Scientist: The target is a thioesterase domain-containing protein from Bacillales, possibly just one domain of it.

Target sequence: MNHEIRVRVRFCETDMAGHINNTSYFIYLEEARGKFFQEVIPEELNSSGQFILASTKCDFVSQAYFGQELIVSSWVSHIGNSSFYFTHSIEAANTGERIADSEAVVVHFNYEAQKSETIPQHLRDALESHLVQNS

Starting minibinder sequence: GKKFKNGVVAVKEIQERFENGKEVYEVEVYALKPDGKPLPLPSFKPESPETGKPLPNPAYFDEKFYDLEKAEKYAEKYFNEVIKAVEELLQ

In silico complex, binder last:
């Protein structure tokens, strides 16, 4: 099941030509992951950060512009023992044009022990409700 | 927004964003030239809602609020000030 947020590109998120800065995509992706956690697993949405972003990548497909409204879609694409993958798509809200694609690897982490831990079953169940398995 | 006869546009926007685990309301108020680029407004002098001091970027008002009603109040206030500044510039 896809989770969505909407963002409108702010003036400060663009260069002087009005084209979105590539670093701004990562800001939107971070917002999307944060909203996902708040809405899908609210007991885990705390300042403690039980999940750590281990890696992320973004493929920039088309330009986006100041004032443009974007839809950021997020889903779980793989669930491992102590980690899971987000896949993200950024599209223009008015046309559906593909703007960017992204993946992120997130690890369930114990800050006191300084190591990864198995994803507890209740969190796994919540993540599975958003798992999209493609062949 | 308000469109002037010469193609200048005054813009007022509030968008909900998500930062550090909470909802924020970001208010942007500014003017655009007909080509869509920012219009400098020498008489537009927005102030920080928190400190009352001049903001470092006089080209537009761009501030975060955690209260929607407060965001709407400041958006309207500075929208009117941008309109006035555009009118003064075009006189």
């Amino acid at each position: 099941m896809n989770h969505e947020i909407r963002v409108r590109v702010r003036f400060c998120e663009t260069d002087m030509a009005g084209h979105i800065n590539n670093t701004s995509y990562f800001i939107y992706l971070e917002e999307a992951r944060g909203k996902f956690f708040q809405e899908v697993i609210p007991e885990e949405l705390n300042s403690s950060g039980q999940f750590i972003l281990a890696s992320t990548k973004c493929d920039f497909v088309s330009q986006a512009y100041f004032g443009q409204e974007l839809i950021v879609s997020s889903w779980v694409s793989h669930i491992g023992n102590s980690s899971f993958y987000f896949t993200h798509s950024i599209e223009a809200a008015n046309t559906g044009e593909r703007i960017a694609d992204s993946e992120a690897v997130v690890v369930h982490f114990n800050y006191e022990a300084q190591k990864s831990e198995t994803i507890p079953q209740h969190l796994r169940d919540a993540l599975e409700s958003h798992l999209v398995q493609n062949s | 927004g308000k469109k002037f006869k010469n193609g200048v546009v005054a813009v007022k926007e509030i968008q909900e964003r998500f930062e550090n685990g909470k909802e924020v309301y970001e208010v942007e108020v500014y003017a655009l030239k007909p080509d869509g680029k920012p219009l400098p407004l020498p008489s537009f002098k927005p102030e920080s809602p928190e400190t009352g001091k001049p903001l470092p970027n006089p080209a537009y008002f761009d501030e975060k609020f955690y209260d929607l009603e407060k965001a709407e109040k400041y958006a309207e206030k500075y929208f009117n000030e941008v309109i006035k500044a555009v009118e003064e510039l075009l006189q």

Colleague: All structures here are modeled, so read every binding outcome as a prediction rather than a measurement.

Scientist: If the binder gets E to S at position 23, would binding suffer?

Colleague: Yes, predicted binding suffers. The binder's E23 forms a salt bridge with the target's K35, and the candidate has no reliable pose. Serine is short and uncharged, so the missing charge pair is a likely cause. The starting design stays as the parent, our best so far.

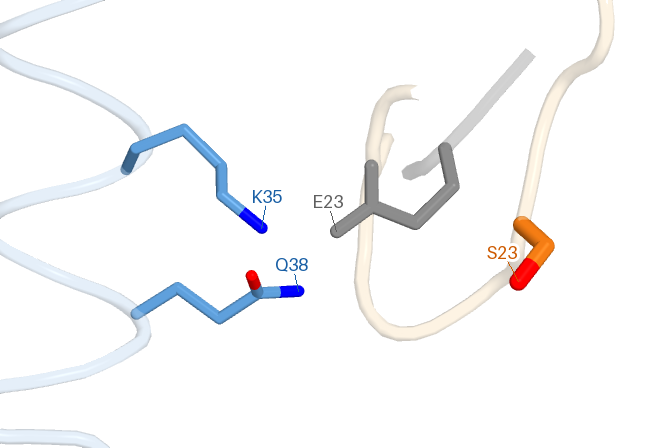
E to S at position 23 is laid onto the parent's pose near K35 and Q38, with the old side chain gray, the new one orange and target residues blue. Here and below, any dashes link polar atoms that lie close in one sampled model; the text goes by what most predictions agree on, which may be fewer bonds.

Scientist: Is binding enhanced by E to A at position 26?

Colleague: Yes, greatly, in the prediction. Alanine gives up a salt bridge with the target's R10 but still rests against it. Elsewhere, the binder's F18 gains packing on the target's E31, its E23 a hydrogen bond to Q38, and its E28 a salt bridge with R8. Perhaps the smaller side chain lets the binder settle more closely. This candidate becomes the parent.

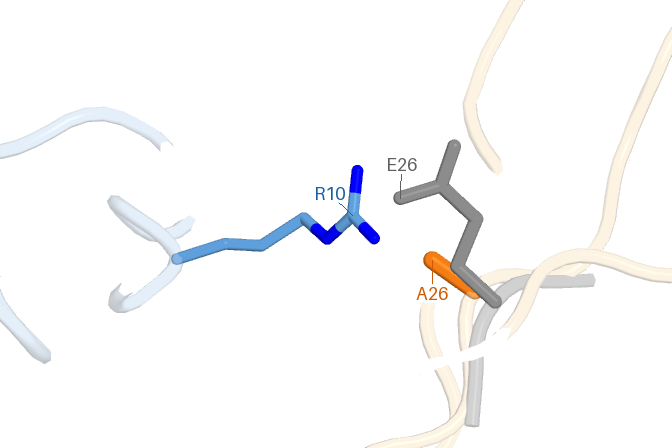
E to A at position 26 is shown beside the target's R10.

Scientist: Does R to K at position 17 tend to improve or spoil binding?

Colleague: It is predicted to spoil it badly, leaving no dependable pose. The binder's R17 lies against the target's V7, Y28 and E31 and forms salt bridges with its E13 and E31. Lysine keeps the charge, but probably cannot replace arginine's broad, flat tip. We keep the parent.

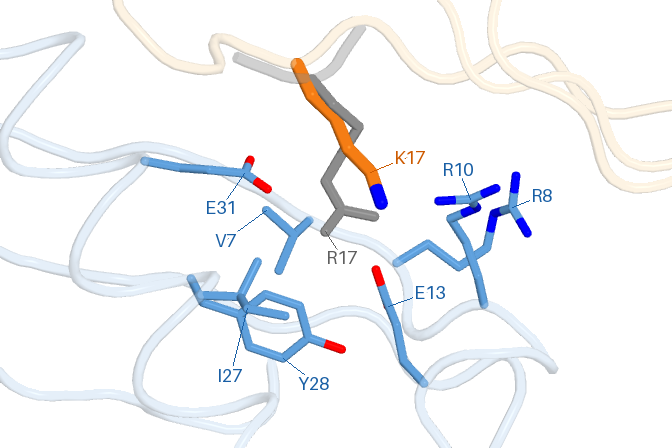
R to K at position 17 is laid onto the parent's pose near the target's V7, E13, Y28 and E31.

Scientist: Would E to D at position 23, with P to L at position 38, strengthen the grip?

Colleague: Yes, the modeled grip strengthens. D23 keeps the salt bridge with the target's K35, though the hydrogen bond to Q38 goes. Proline only grazes the target's F11, whereas leucine packs against both F11 and F66, a natural fit for a greasy side chain. The binder's K64 loses its contact with R10. Either swap could account for the gain, and both carry forward.

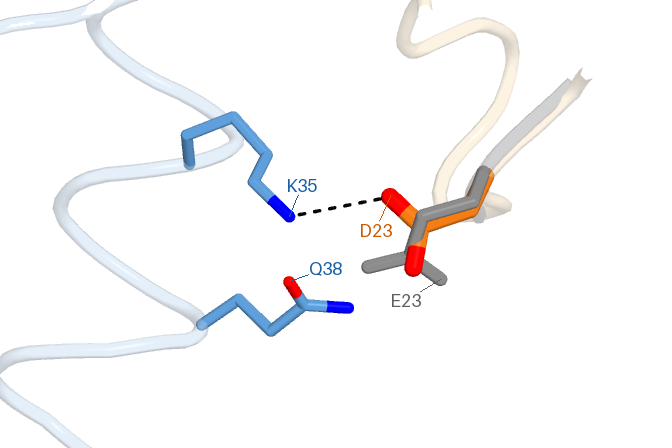
E to D at position 23 is shown with the target's K35 and Q38.

Scientist: Do E to P at position 13 and R to P at position 17 confer better recognition?

Colleague: No, predicted recognition is far worse, with no trustworthy pose. The binder's E13 pairs with the target's R8, and its R17 with two target glutamates. Proline can do neither, and having no backbone NH, it may also distort the strand carrying both positions. The parent stays.

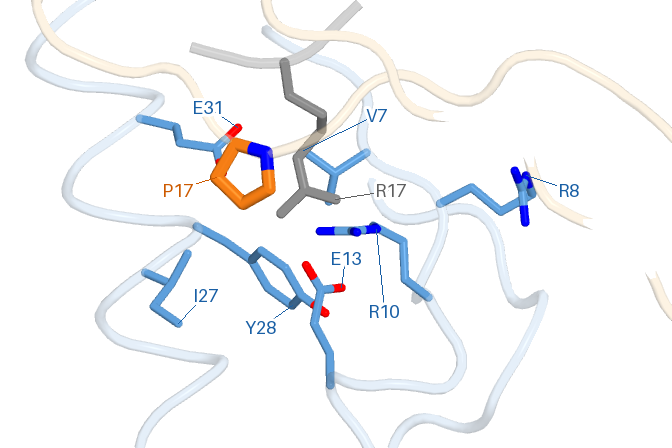
R to P at position 17 is laid onto the parent's pose near the target's V7, E13, Y28 and E31.

Scientist: With E to Q at position 13, E to W at position 28 and L to V at position 38, would binding suffer?

Colleague: Yes, severely, according to the model, which finds no convincing pose. Glutamine removes the charge facing the target's R8. Tryptophan adds bulk where the binder's E28 lies against R10 and hydrogen-bonds to the backbone of F11. Valine has less reach toward F11 and F66. Any of these might be responsible, and none is kept.

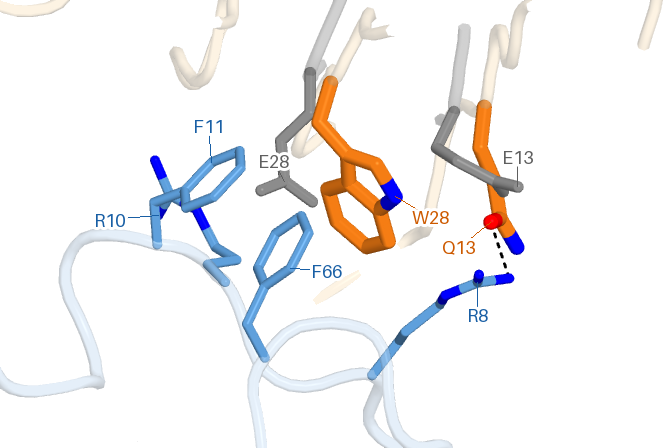
E to W at position 28 and E to Q at position 13 are shown with the target's R8, R10, F11 and F66.

Scientist: Is binding enhanced by E to S at position 19 plus L to I at position 38?

Colleague: No, it is computed to be essentially unaltered. Position 19 has no lasting target contact either way, and isoleucine meets the target's F11 and F66 as leucine does. That aromatic patch seems to accept either shape. The parent is unchanged.

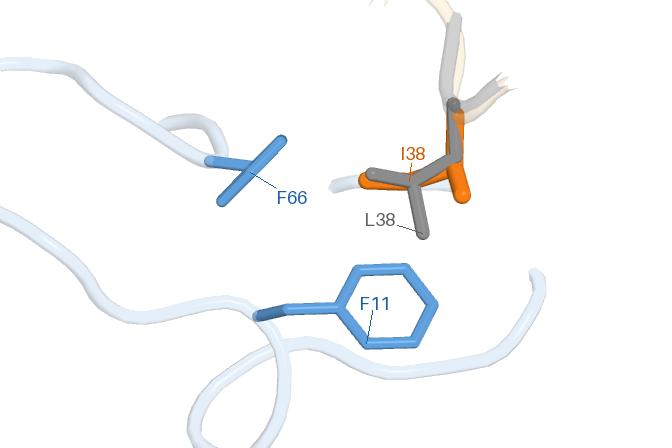
L to I at position 38 is shown with the target's F11 and F66.

Scientist: Do E to N at position 13, L to K at position 38 and D to N at position 62 improve or spoil binding?

Colleague: They are expected to spoil it badly, and no clear pose emerges. The asparagines remove the charges that pair with the target's R8 and R10, while lysine brings a charge to the F11 and F66 patch. The effects cannot be separated, and all three swaps are dropped.

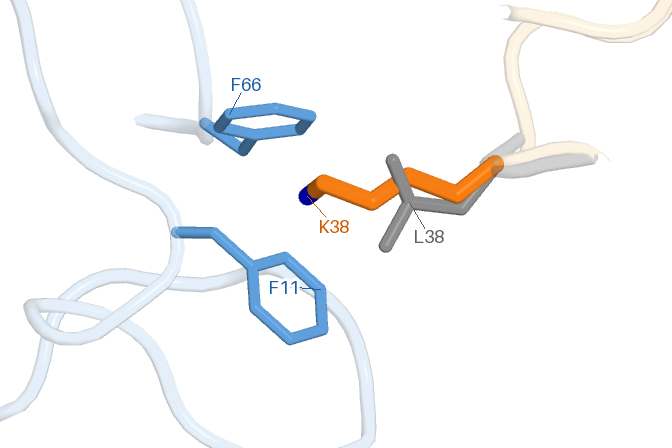
L to K at position 38 is laid onto the parent's pose beside the target's F11 and F66.

Scientist: Would E to R at position 28, with L to M at position 38, strengthen the grip?

Colleague: No, the predicted grip is much weaker and the pose uncertain. Arginine puts a positive charge where glutamate lies against the target's R10. Methionine remains hydrophobic, so I suspect repulsion at position 28, though neither swap is tested alone. The parent stays.

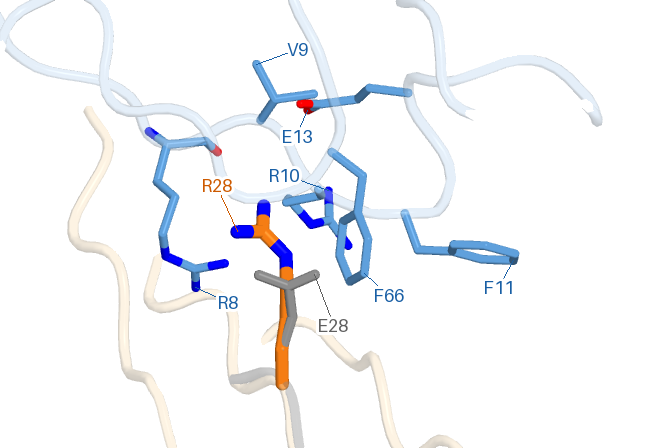
E to R at position 28 is laid onto the parent's pose near the target's R8, R10 and F11.

Scientist: Do E to D at position 13, E to A at position 19 and E to D at position 28 confer better recognition?

Colleague: Yes, modeled recognition improves. D13 keeps the salt bridge with the target's R8, and A19 makes no steady contact. D28 still lies against R10, trading the hydrogen bond to F11's backbone for a salt bridge with R10. The binder's F18 gains a backbone hydrogen bond to E31, while its Y60 loses a hydrogen bond to F11's backbone and its D62 loses the bridge to R10. Shorter acids may fit these arginines better, but the credit belongs to the set, which gives us the new parent.

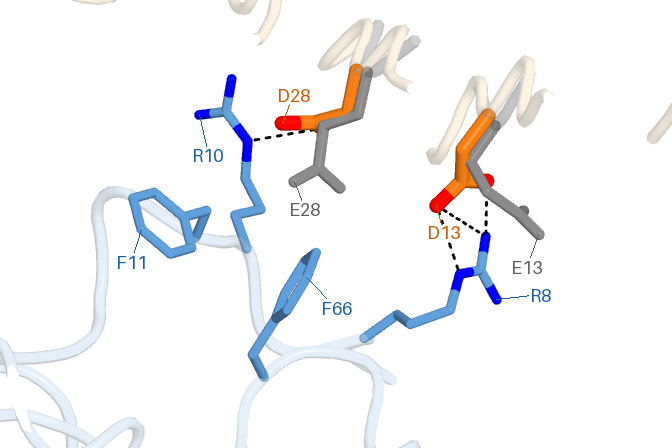
E to D at positions 28 and 13 is shown with the target's R8, R10, F11 and F66.

Scientist: If this parent gets R to K at position 17, would binding suffer?

Colleague: Yes, predicted binding falls sharply. This time there is a pose to inspect. Lysine keeps the packing and salt bridge with the target's E31, but loses V7, Y28 and the bridge to the target's E13. The binder's L38 also loses F66. Arginine's ability to engage several neighbors at once appears to matter, so R17 stays.

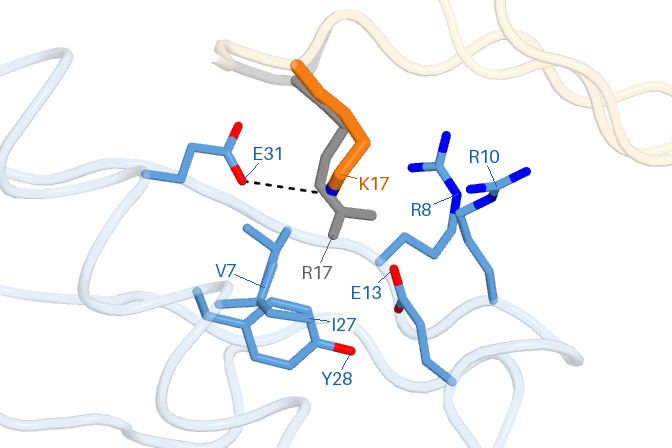
R to K at position 17 is shown with the target's V7, E13, Y28 and E31.

Scientist: Is binding enhanced by D to R at position 13, Q to N at position 15 and F to L at position 18?

Colleague: No, it is greatly diminished in the prediction, with no reliable pose. Arginine faces the target's R8 with a like charge. Asparagine shortens the binder's Q15, which lies along R8 and hydrogen-bonds to its backbone. Leucine removes the ring covering the target's helix at E31, G34, K35 and Q38. Each could hurt, and none carries forward.

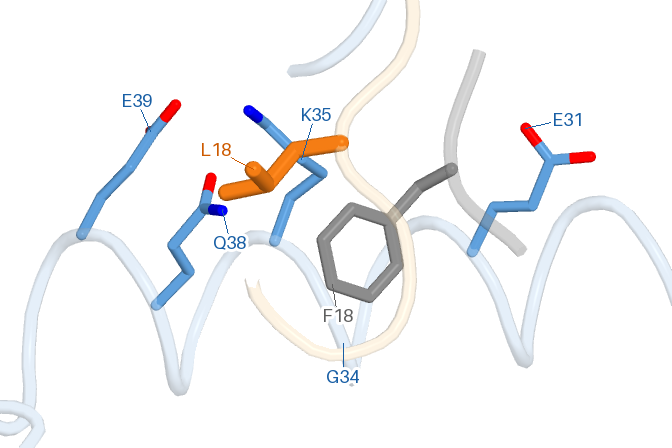
F to L at position 18 is laid onto the parent's pose near the target's E31, G34, K35 and Q38.

Scientist: Do K to E at position 64, K to E at position 70 and E to K at position 88 improve or spoil binding?

Colleague: The prediction suggests neither. E64 replaces a like-charge contact with the target's R10 with a salt bridge, while positions 70 and 88 have no steady target contact. The binder's V27 gains a backbone hydrogen bond to R10, and its Y60 gains contacts with F11's backbone and F66, though F18 loses Q38. The contacts don't explain why this brings no benefit. We keep the parent.

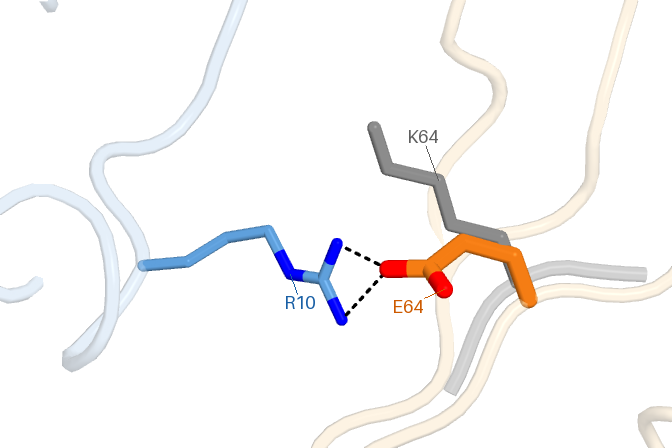
K to E at position 64 is shown beside the target's R10.

Scientist: Would Q to D at position 15, D to K at position 28 and L to I at position 38 strengthen the grip?

Colleague: No, the computed grip weakens drastically and the pose is unresolved. Aspartate may be too short for Q15's hydrogen bond to the backbone of the target's R8, and lysine reverses the charge paired with R10. Isoleucine is tolerated in an earlier candidate, so the other two swaps are likelier causes. The parent stays.

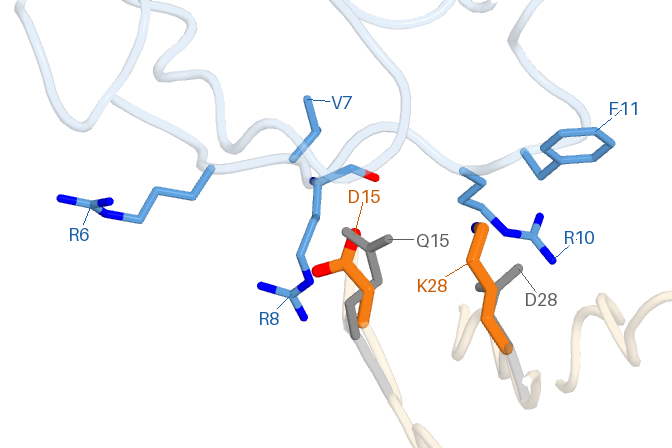
Q to D at position 15 and D to K at position 28 are laid onto the parent's pose near the target's R8, R10 and F11.

Scientist: Do Q to H at position 15 and R to N at position 17 confer better recognition?

Colleague: No, predicted recognition worsens greatly, without a credible pose. Histidine may not reproduce glutamine's fit along the target's R8, and asparagine lacks the reach and charge to bridge the target's E13 and E31. Since even lysine does poorly at position 17, losing arginine could be enough. Neither swap is kept.

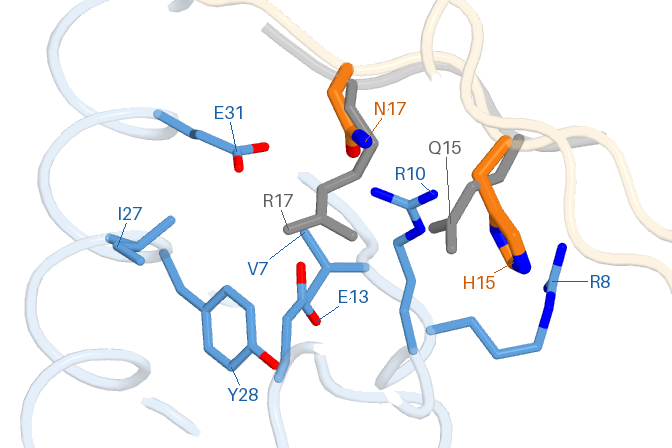
R to N at position 17 and Q to H at position 15 are laid onto the parent's pose near the target's R8, E13, Y28 and E31.

Scientist: With V to T at position 27 and P to M at position 40, would binding suffer?

Colleague: No, it is predicted to hold steady. Position 27 only brushes the target's R10 with either residue, and position 40 has no lasting contact. The binder's L38 loses F66 without evident cost. The parent stays.

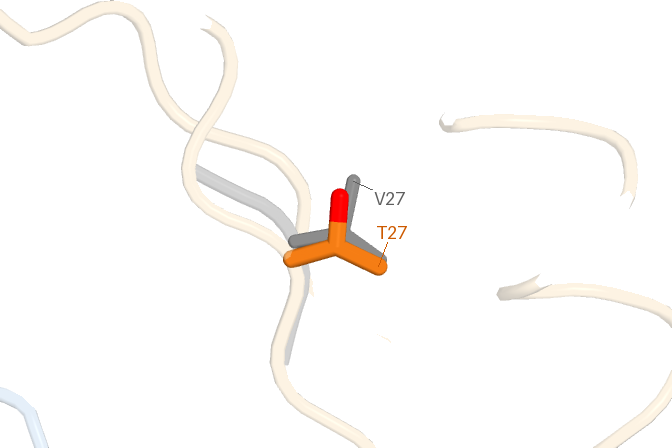
V to T at position 27 is shown, with no target residue near enough to draw.

Scientist: Which design comes out best overall?

Colleague: The current parent, predicted to bind far better than the start and with a confidently modeled interface. It carries E to D at positions 13, 23 and 28, E to A at positions 19 and 26, and P to L at position 38.

Its sequence is: GKKFKNGVVAVKDIQERFANGKDVYAVDVYALKPDGKLLPLPSFKPESPETGKPLPNPAYFDEKFYDLEKAEKYAEKYFNEVIKAVEELLQ

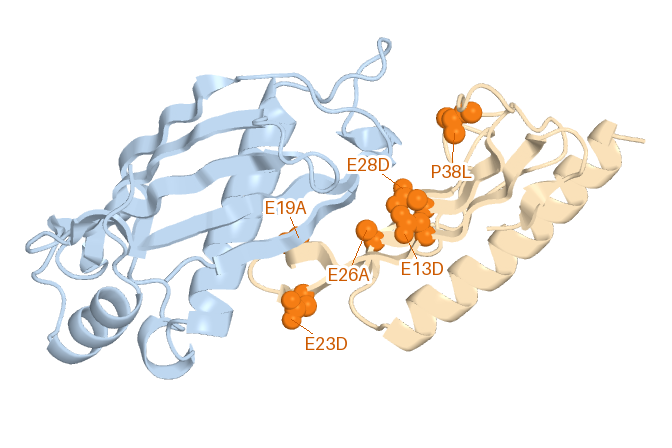
The final complex shows the target in pale blue, the binder in pale orange and the side chains that differ from the start as orange spheres.

Scientist: So what does this target want from a binder?

Colleague: The predictions favor acids at binder positions 13, 23 and 28, facing the target's R8, K35 and R10, but a small alanine at 26. They favor arginine at 17, spanning the target's E13 and E31 while lying against V7 and Y28. The target's F11 and F66 suit leucine or isoleucine at 38, alongside the binder's Y30 and Y60. Q15 on the backbone of R8 and F18 against the target's helix look worth keeping, though they are only swapped alongside other residues.

The predictions argue against replacing R17, even with lysine, or putting serine at 23. On evidence from combined swaps, they also discourage proline in the contacting strand, bulk at 28 and positive charge at 13, 28 or 38. Extra salt bridges to R10 are not automatically helpful, since the design is predicted to improve without the one from position 26 and gains nothing in the candidate that adds one from 64.